Researcher: The site I care about mixes greasy and charged surface. W29, L95, L98 and Y99 offer aromatic and aliphatic faces, while K47 and R27 bring positive charge close by. How does one small binding domain satisfy both? The target is pyridoxamine 5'-phosphate oxidase from Heliobacterium, possibly one domain of it.
Target sequence: MKEAIEFLNAHKTGCFATVENGKPRVRPWAFMLEDGGKFWFCTANNKDVYRQLKENPHMEFTSWEVFTIFRISGEVKFSQDIEMKKKILEENPGLKSLYGANDPVFEIFYLEHGNISFAGKTYEF
The binder is a nanobody, numbered straight along its chain.
Starting nanobody: QVQLQESGGGLVQPGGSLRLSCAASGTDSDIDSMGWYRQAPGKERELVASILDFVPITYAESVEGRFTISRDNVKNTLYLQMNSLKPEDTAMYYCRDLETQSWGQGTQVTVSS

Backbone model:
């Protein structure tokens, strides 16, 4: 799993899937960081992703390079941890131009349990 | 439908700065997925910088460190701050809504002494 996390950190941009009324929805999205066994993402509470995840917390994210594919899936939990919001923004300078840690629209969420598929191997965490 | 209007272009000396604006309007305006492109005479349009929801901002290698993309969600306006301009930056600059694939009319930037 260390190699899968290294790949994810090198290829943070991919496609993020959610569920809406039993149907799949997908859009470009980015992974933010891994910390303490949690895989962190963000959104804004005025976005479809936020509404969709609040109604159904199941997600899948995939990123890839040429013929190498990474996938992670599970059920997300939202967090109001201000220190984690600050860390995410510090590690992602482009987001700092758009959101602040105390911005009420800025939301963070994470996977703590789920599945990772990478390089022909599957990991449950 | 989204309607896009660029402004802020002009003639500037090498080393100078310009700030381009792209005002978005219409019933389906969603400025979270927007980009700046440019087209020099005789060349294809190329991506300069983009914002795609919660995807890291992307810059063309030739402008990285000199140009900054940003936006104002209240004004529904996308910006491109262009510093340290070079003659090679001379082009028509377009904004684009990536969801609707709509283009603005463009604003000319000319960098010459």
């Amino acid at each position: 799993m260390k190699e899968a996390i290294e790949f994810l950190n090198a290829h943070k941009t991919g496609c993020f899937a959610t569920v809406e009324n039993g149907k799949p929805r997908v859009r470009p999205w980015a992974f933010m960081l891994e910390d303490g066994g949690k895989f962190w993402f963000c959104t804004a509470n005025n976005k479809d992703v936020y509404r969709q995840l609040k109604e159904n917390p199941h997600m899948e994210f995939t990123s890839w390079e040429v013929f190498t594919i990474f996938r992670i899936s599970g059920e997300v939990k939202f967090s109001q941890d201000i220190e984690m919001k600050k860390k995410i923004l510090e590690e992602n300078p482009g987001l700092k131009s758009l959101y602040g840690a105390n911005d009420p629209v800025f939301e963070i969420f994470y996977l703590e349990h789920g599945n990772i598929s990478f390089a022909g191997k599957t990991y449950e965490f | 439908q989204v309607q896009l209007q660029e402004s802020g272009g002009g003639l500037v000396q090498p080393g100078g700065s310009l700030r381009l604006s792209c005002a978005a309007s219409g019933t389906d305006s969603d400025i979270d997925s927007m980009g700046w492109y440019r087209q020099a005479p005789g060349k294809e349009r190329e991506l300069v910088a983009s914002i795609l929801d919660f995807v890291p901002i992307t810059y063309a290698e030739s402008v990285e460190g000199r140009f900054t993309i940003s936006r104002d969600n209240v004004k529904n306006t996308l910006y491109l701050q262009m510093n340290s301009l070079k003659p090679e930056d001379t082009a028509m600059y377009y904004c684009r809504d990536l969801e609707t694939q709509s283009w603005g009319q463009g604003t000319q930037v000319t960098v010459s002494s």

Modeller: Every structure and every outcome I describe here is a computer prediction; nothing has been measured. In the starting model, the binder's D32 (CDR1) forms a salt bridge with the target's K47, and its CDR2, residues 51 to 57, covers most of the greasy surface. Each round is judged against the incumbent, the best design so far.

Researcher: Start with D30S in CDR1. D30 has no steady contact with the target. Up, down or flat: predicted binding after this substitution?

Modeller: Flat, by prediction, so the incumbent stays. S30 has no steady contact either, which probably explains the result. The binder's R71 now sits near the target's K47, like charge beside like.

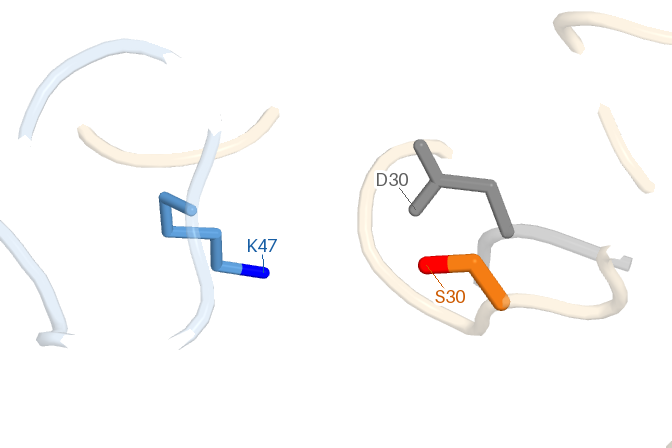
Close-up of D30S near the target's K47, with the old side chain gray, the new one orange and the target's residues blue. Each close-up shows one of several predicted models, with close polar atoms joined by dashes; some don't hold up in repeat predictions, and the text doesn't count them.

Researcher: Now I51W+V55I, both in CDR2. I51 packs against the target's L98, and V55 against T13, P28 and W29. I need a binder at least as good as the incumbent. Does this variant clear that bar?

Modeller: Yes, it is predicted to match it, though not to pass it, so the incumbent stays. W51 still covers L98, I55 adds A30 to the old contacts of V55, and F54 now reaches K47. The likely reason is that both swaps keep greasy side chains on greasy surface.

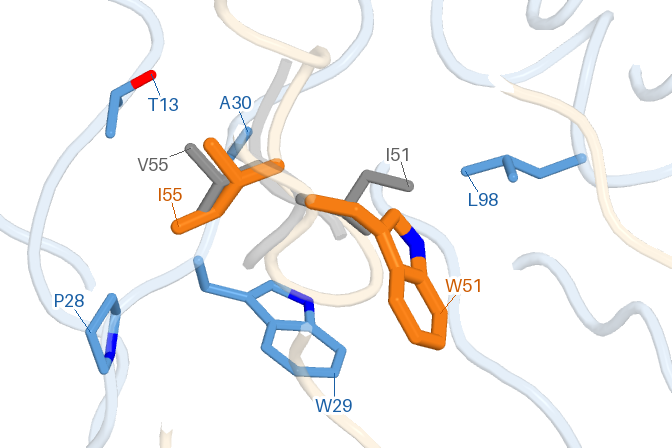
Close-up of I51W+V55I beside the target's T13, P28, W29, A30 and L98.

Researcher: Next is F54D+V55I. F54 is the centre of CDR2: it packs on the target's W29, C42, T43, A44, L95 and Y99, and its backbone hydrogen-bonds with that of A30. V55 touches T13, P28 and W29. Is this variant expected to keep, gain or lose binding?

Modeller: It is likely to lose binding, and the incumbent stays. The model can't place either new side chain with confidence, so I have no new contacts to report. V55I was tolerated alongside I51W, so suspicion falls on F54D, perhaps because a charge suits that greasy surface poorly. The pair was never separated, though.

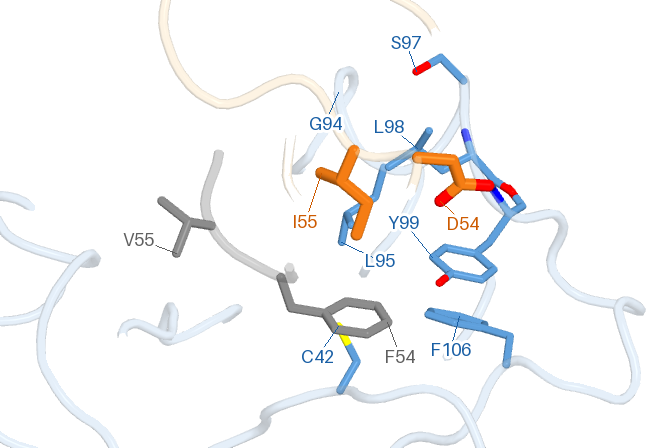
Close-up of F54D+V55I, laid onto the earlier design's pose, near the target's C42, G94, L95, S97, L98, Y99 and F106.

Researcher: Then F54Y+I57N, which keeps a ring at 54. F54 has the contacts just described, and I57 packs on the target's G94. Is it worth synthesizing if my goal is tighter binding?

Modeller: No, it is predicted to bind worse, and the incumbent stays. Again neither new side chain has a reliable position. Both substitutions add polarity where the old residues were purely greasy, which may be the cost, but I can't divide the blame.

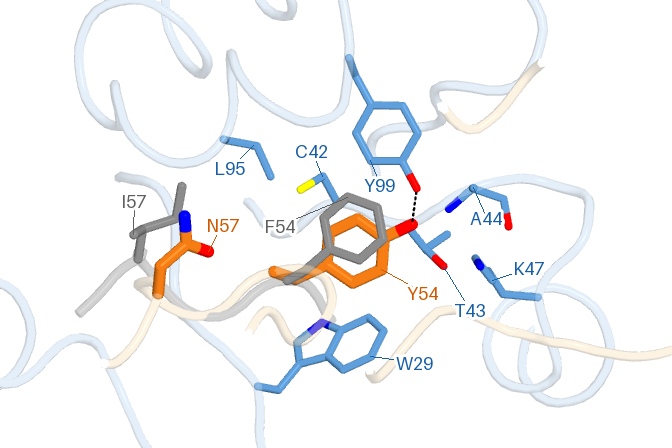
Close-up of F54Y+I57N near the target's W29, C42, T43, A44, K47, L95 and Y99.

Researcher: What about F54P alone, which gives up the ring and all those aromatic contacts? Which way does predicted binding move?

Modeller: Upward, and by a large margin: F54P becomes the incumbent. P54 keeps only W29. Its neighbour D53, which had packed on W29, now packs on L98 and Y99, and its backbone hydrogen-bonds to K47. My inference is that the smaller side chain leaves D53 room to engage the target.

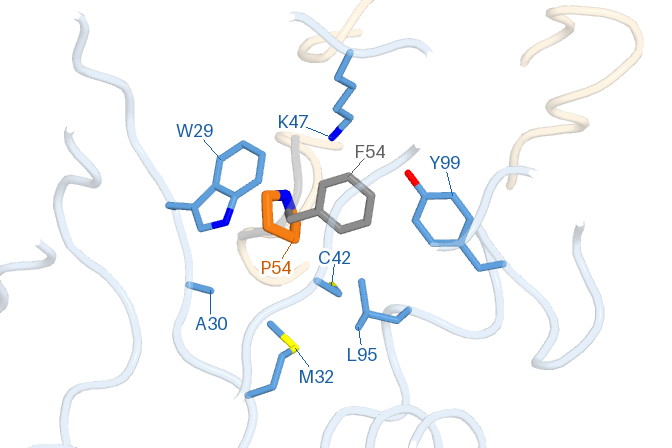
Close-up of F54P near the target's W29, A30, M32, C42, K47, L95 and Y99.

Researcher: On that design, take P56G. P56 makes only slight contact with the target's T13 and A30. True or false: with P56G, the binder is predicted to fall behind the incumbent?

Modeller: False; it is expected to bind about as well, and the incumbent stays. G56 has no steady contact, and two others vanish: L52 on P28, and the D53 backbone hydrogen bond to K47. P56 had little contact to lose, but the contacts don't explain why those other losses cost nothing.

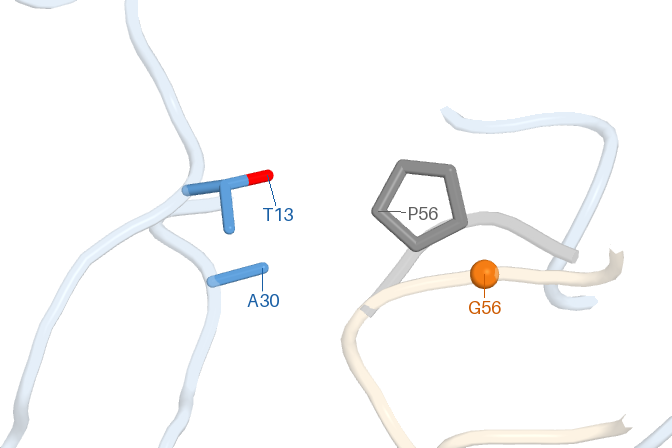
Close-up of P56G near the target's T13 and A30.

Researcher: Now L52P+D53E. L52 packs on the target's P28. D53 has a salt bridge and a backbone hydrogen bond to K47, a hydrogen bond to Y99, and packing on L98 and Y99. Up, down or flat?

Modeller: Down, and steeply, in the prediction; the incumbent stays. Neither new residue is placed with confidence. Glutamate keeps the charge but is longer, so the fit around D53 may be exacting. L52P could equally be at fault.

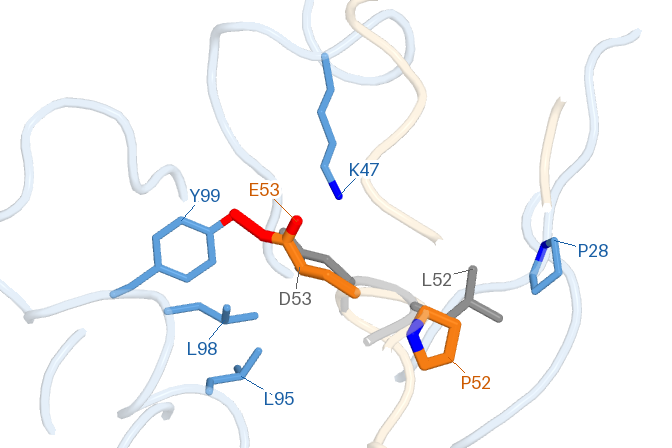
Close-up of L52P+D53E near the target's P28, K47, L95, L98 and Y99.

Researcher: Back to CDR1 with D30G+D32E. D30 lightly touches the target's N46 and K47, while D32 packs on K47 and forms a salt bridge with it. Does this variant at least equal the incumbent?

Modeller: Yes, it is predicted to draw level, no more, so the incumbent stays. G30 gains a backbone-to-backbone hydrogen bond with N46. E32 still packs on K47, but the salt bridge is no longer seen, and the target's D48, also negative, is close. Gain and loss may roughly cancel.

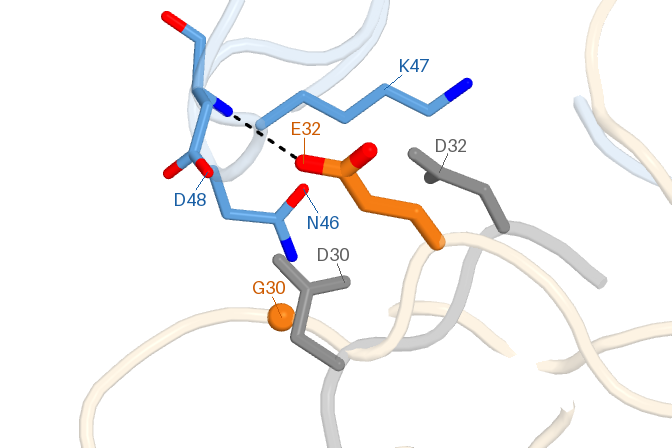
Close-up of D30G+D32E near the target's N46, K47 and D48.

Researcher: V55F next. V55 packs on the target's T13, P28 and W29. Would you expect binding to be kept, gained or lost?

Modeller: Lost, and heavily, by prediction. The incumbent stays. F55 has no dependable position in the model. Phenylalanine is much bulkier than valine, so it probably doesn't fit the space V55 fills.

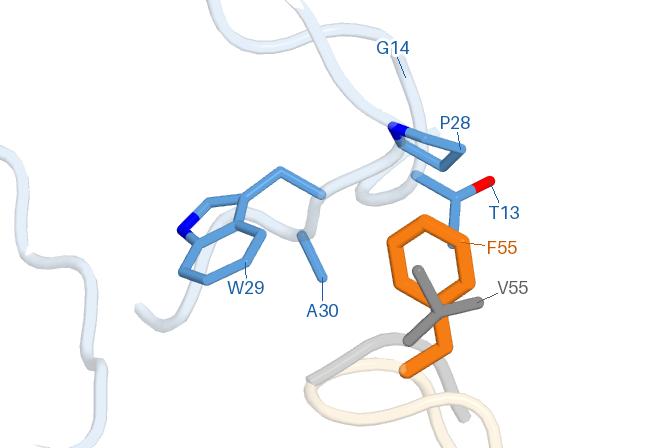
Close-up of V55F near the target's T13, G14, P28, W29 and A30.

Researcher: D30Y puts a ring where D30 only grazes the target's N46 and K47. Is it worth making for tighter binding?

Modeller: Probably not; predicted binding looks unchanged, and the incumbent stays. Y30 does pack on N46 and K47. Elsewhere, though, R71 loses its hydrogen bond to Y99 and N73 its packing on V105, which may offset the gain.

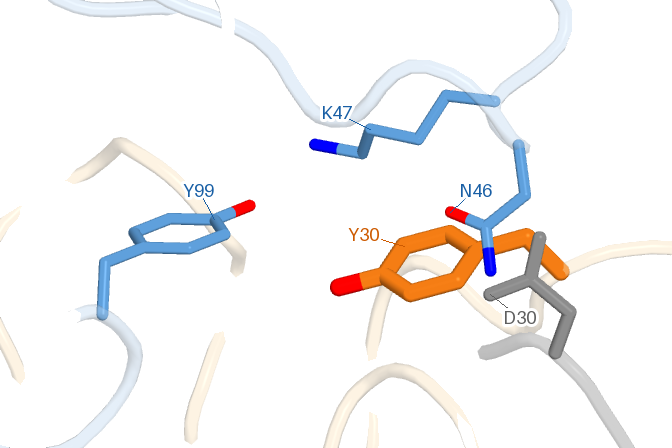
Close-up of D30Y near the target's N46, K47 and Y99.

Researcher: Consider I51T+L52P. I51 packs on the target's L98 and L52 on P28. What is the direction of any change?

Modeller: Downward: binding is predicted to deteriorate, and the incumbent stays. T51 only grazes L98, and P52 has no steady contact. Threonine is smaller and more polar than isoleucine, so lost greasy cover is a fair inference. The two effects can't be told apart.

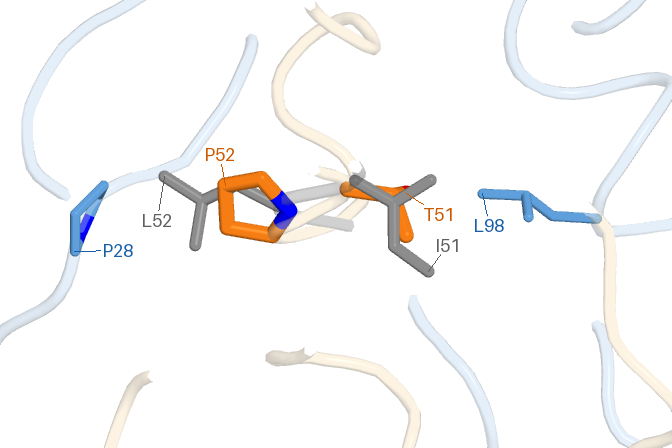
Close-up of I51T+L52P near the target's P28 and L98.

Researcher: D53R+P54T reverses the charge at 53. D53 has its bonds to the target's K47 and Y99, and P54 packs on W29. True or false: this variant is predicted to bind less well than the incumbent?

Modeller: True, and the predicted drop is large; the incumbent stays. Neither new side chain can be placed reliably. Arginine would bring positive charge towards K47, a likely source of repulsion, though P54T may contribute.

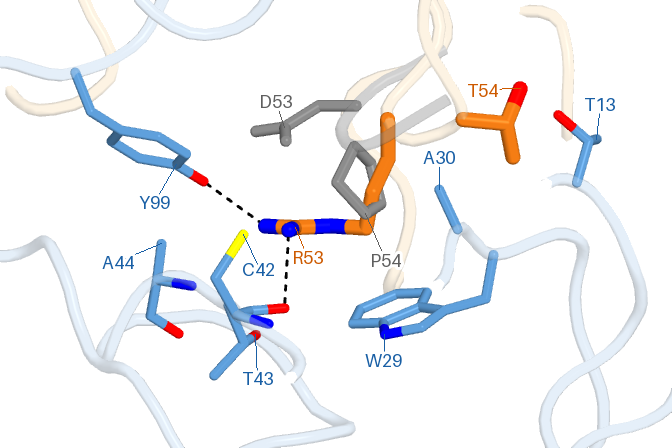
Close-up of D53R+P54T near the target's T13, W29, A30, C42, T43, A44 and Y99.

Researcher: Next, D30S+S33Y in CDR1. D30 grazes the target's N46 and K47, and S33 has no steady contact. Up, down or flat?

Modeller: Up, by prediction, and the pair is carried forward as the new incumbent. S30 touches nothing steadily, while Y33 makes light contact with R27 and P28. L52 loses its packing on P28. D30S alone was flat in the starting design, so the new ring is the likelier contributor, but S33Y wasn't tested alone.

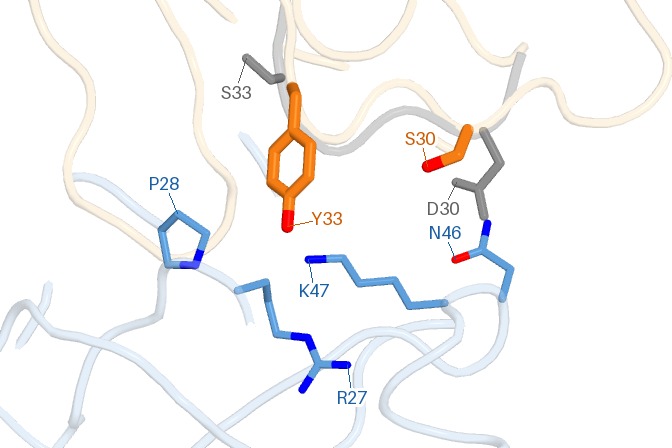
Close-up of D30S+S33Y near the target's R27, P28, N46 and K47.

Researcher: P54F+P56K restores the phenylalanine. P54 packs on the target's W29, and P56 grazes T13 and A30. Does the variant hold level with the incumbent?

Modeller: No, it is predicted to fall short, and the incumbent stays. F54 regains its wide contacts, from W29 and C42 to L95 and Y99, and its backbone bond with A30. K56 has no steady contact. D53 loses its backbone hydrogen bond to K47 and its packing on L98, and D32 its packing on K47. The bulky ring may again crowd D53, though P56K clouds the comparison.

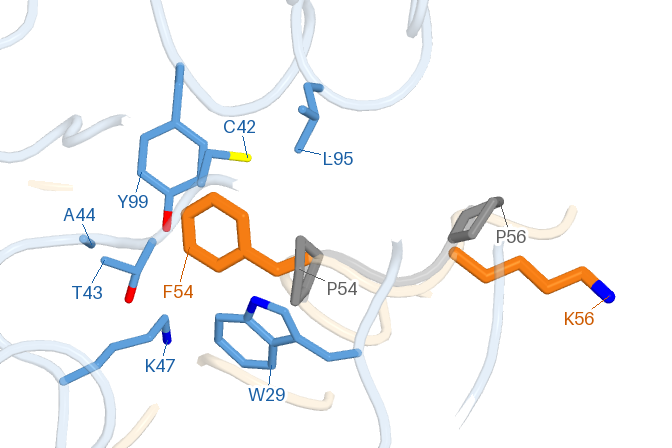
Close-up of P54F+P56K near the target's W29, C42, T43, A44, K47, L95 and Y99.

Researcher: Now D32E+I57P. D32 packs on the target's K47 and forms a salt bridge with it; I57 packs on L98. Keep, gain or lose?

Modeller: A gain is predicted, and both substitutions join the incumbent. E32 keeps the packing and the salt bridge. P57 moves to G94, P56 now packs on G94 and L95, and V55 trades P28 for A30. D32E was flat alongside D30G, which points towards I57P, perhaps through the closer cover of G94 and L95. That remains unproven.

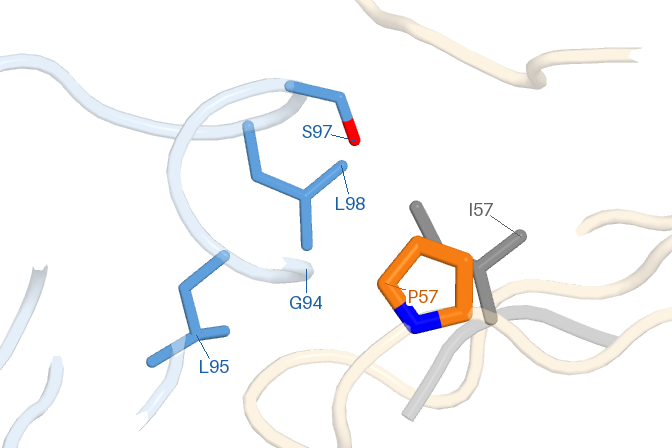
Close-up of I57P near the target's G94, L95, S97 and L98.

Researcher: Y33R+L52M follows. Y33 and L52 both touch the target lightly, Y33 at R27 and P28, L52 at P28. Is it worth synthesizing for tighter binding?

Modeller: No, it is predicted to bind worse, and the incumbent stays. R33 packs on R27 and M52 on P28, but V55 loses A30 and P56 loses L95. Two positive charges side by side at 33 and R27 are a plausible penalty; the role of L52M is unclear.

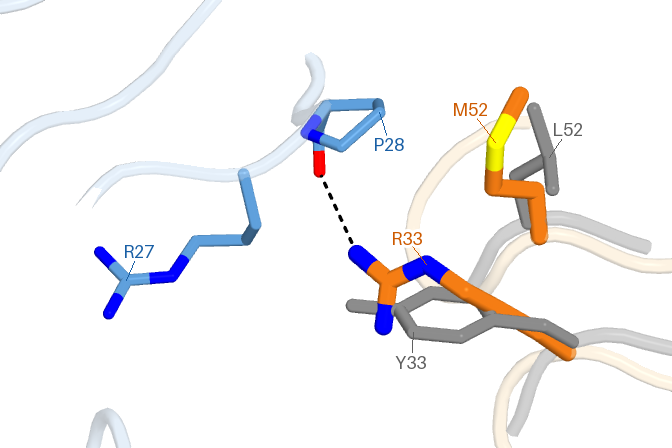
Close-up of Y33R+L52M near the target's R27 and P28.

Researcher: And Y33W+P54Q? Y33 grazes the target's R27 and P28, and P54 packs on W29. Which direction?

Modeller: Sharply downward in the prediction, so the incumbent stays. W33 packs on P28. Q54 reaches W29, C42, T43 and Y99, and hydrogen-bonds to Y99. But D53 loses its hydrogen bond and packing there, and R71 its hydrogen bond. Q54 may be displacing better partners from Y99, though Y33W isn't cleared.

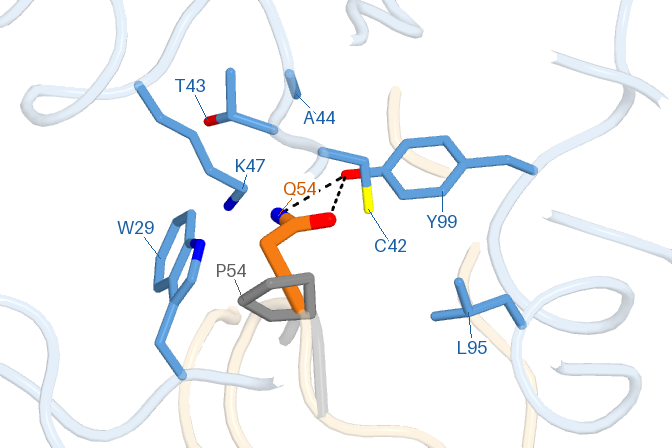
Close-up of P54Q near the target's W29, C42, T43, A44, K47, L95 and Y99.

Researcher: Which design stands as the overall best, then?

Modeller: The incumbent from the D32E+I57P round. It carries D30S, D32E, S33Y, F54P and I57P, and is predicted to bind far better than the start, with moderate confidence in the modelled interface.
Final nanobody: QVQLQESGGGLVQPGGSLRLSCAASGTDSSIEYMGWYRQAPGKERELVASILDPVPPTYAESVEGRFTISRDNVKNTLYLQMNSLKPEDTAMYYCRDLETQSWGQGTQVTVSS

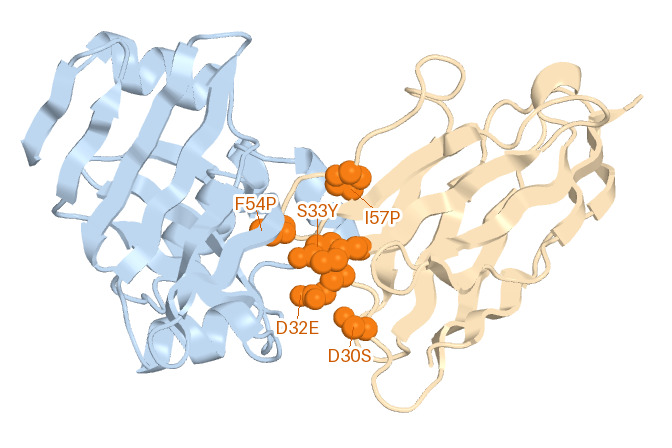
The whole final complex, target pale blue and binder pale orange, with side chains that differ from the start as orange spheres.

Researcher: What does this target want from a binder?

Modeller: The predictions favor an acid at 32, aspartate or glutamate, to pair with the target's K47, and aspartate at 53, bonded to Y99. Both substitutions tried at 53 came with large predicted losses, though each had a partner. At 54 they favor compact proline on W29. F54P is the clearest lesson because it was tested alone: a side chain with more contacts can still make a worse binder if its neighbours lose theirs.

Position 55 wants a modest greasy side chain. Valine serves, isoleucine was tolerated in one pair, and phenylalanine is predicted to be far too much. Position 51 should stay greasy over L98. Proline at 57 looks favorable beside G94, and tyrosine at 33 near R27 and P28, but both arrived in pairs. Position 30 is permissive, and 56 tolerates glycine.

In the final model the framework helps too: R71 hydrogen-bonds to Y99 and to the backbone of S97, and N73 to the backbone of L98. Be wary of positive charge at 33 or 53, of polar or charged side chains at 54, and of proline at 52, which appeared only in losing pairs.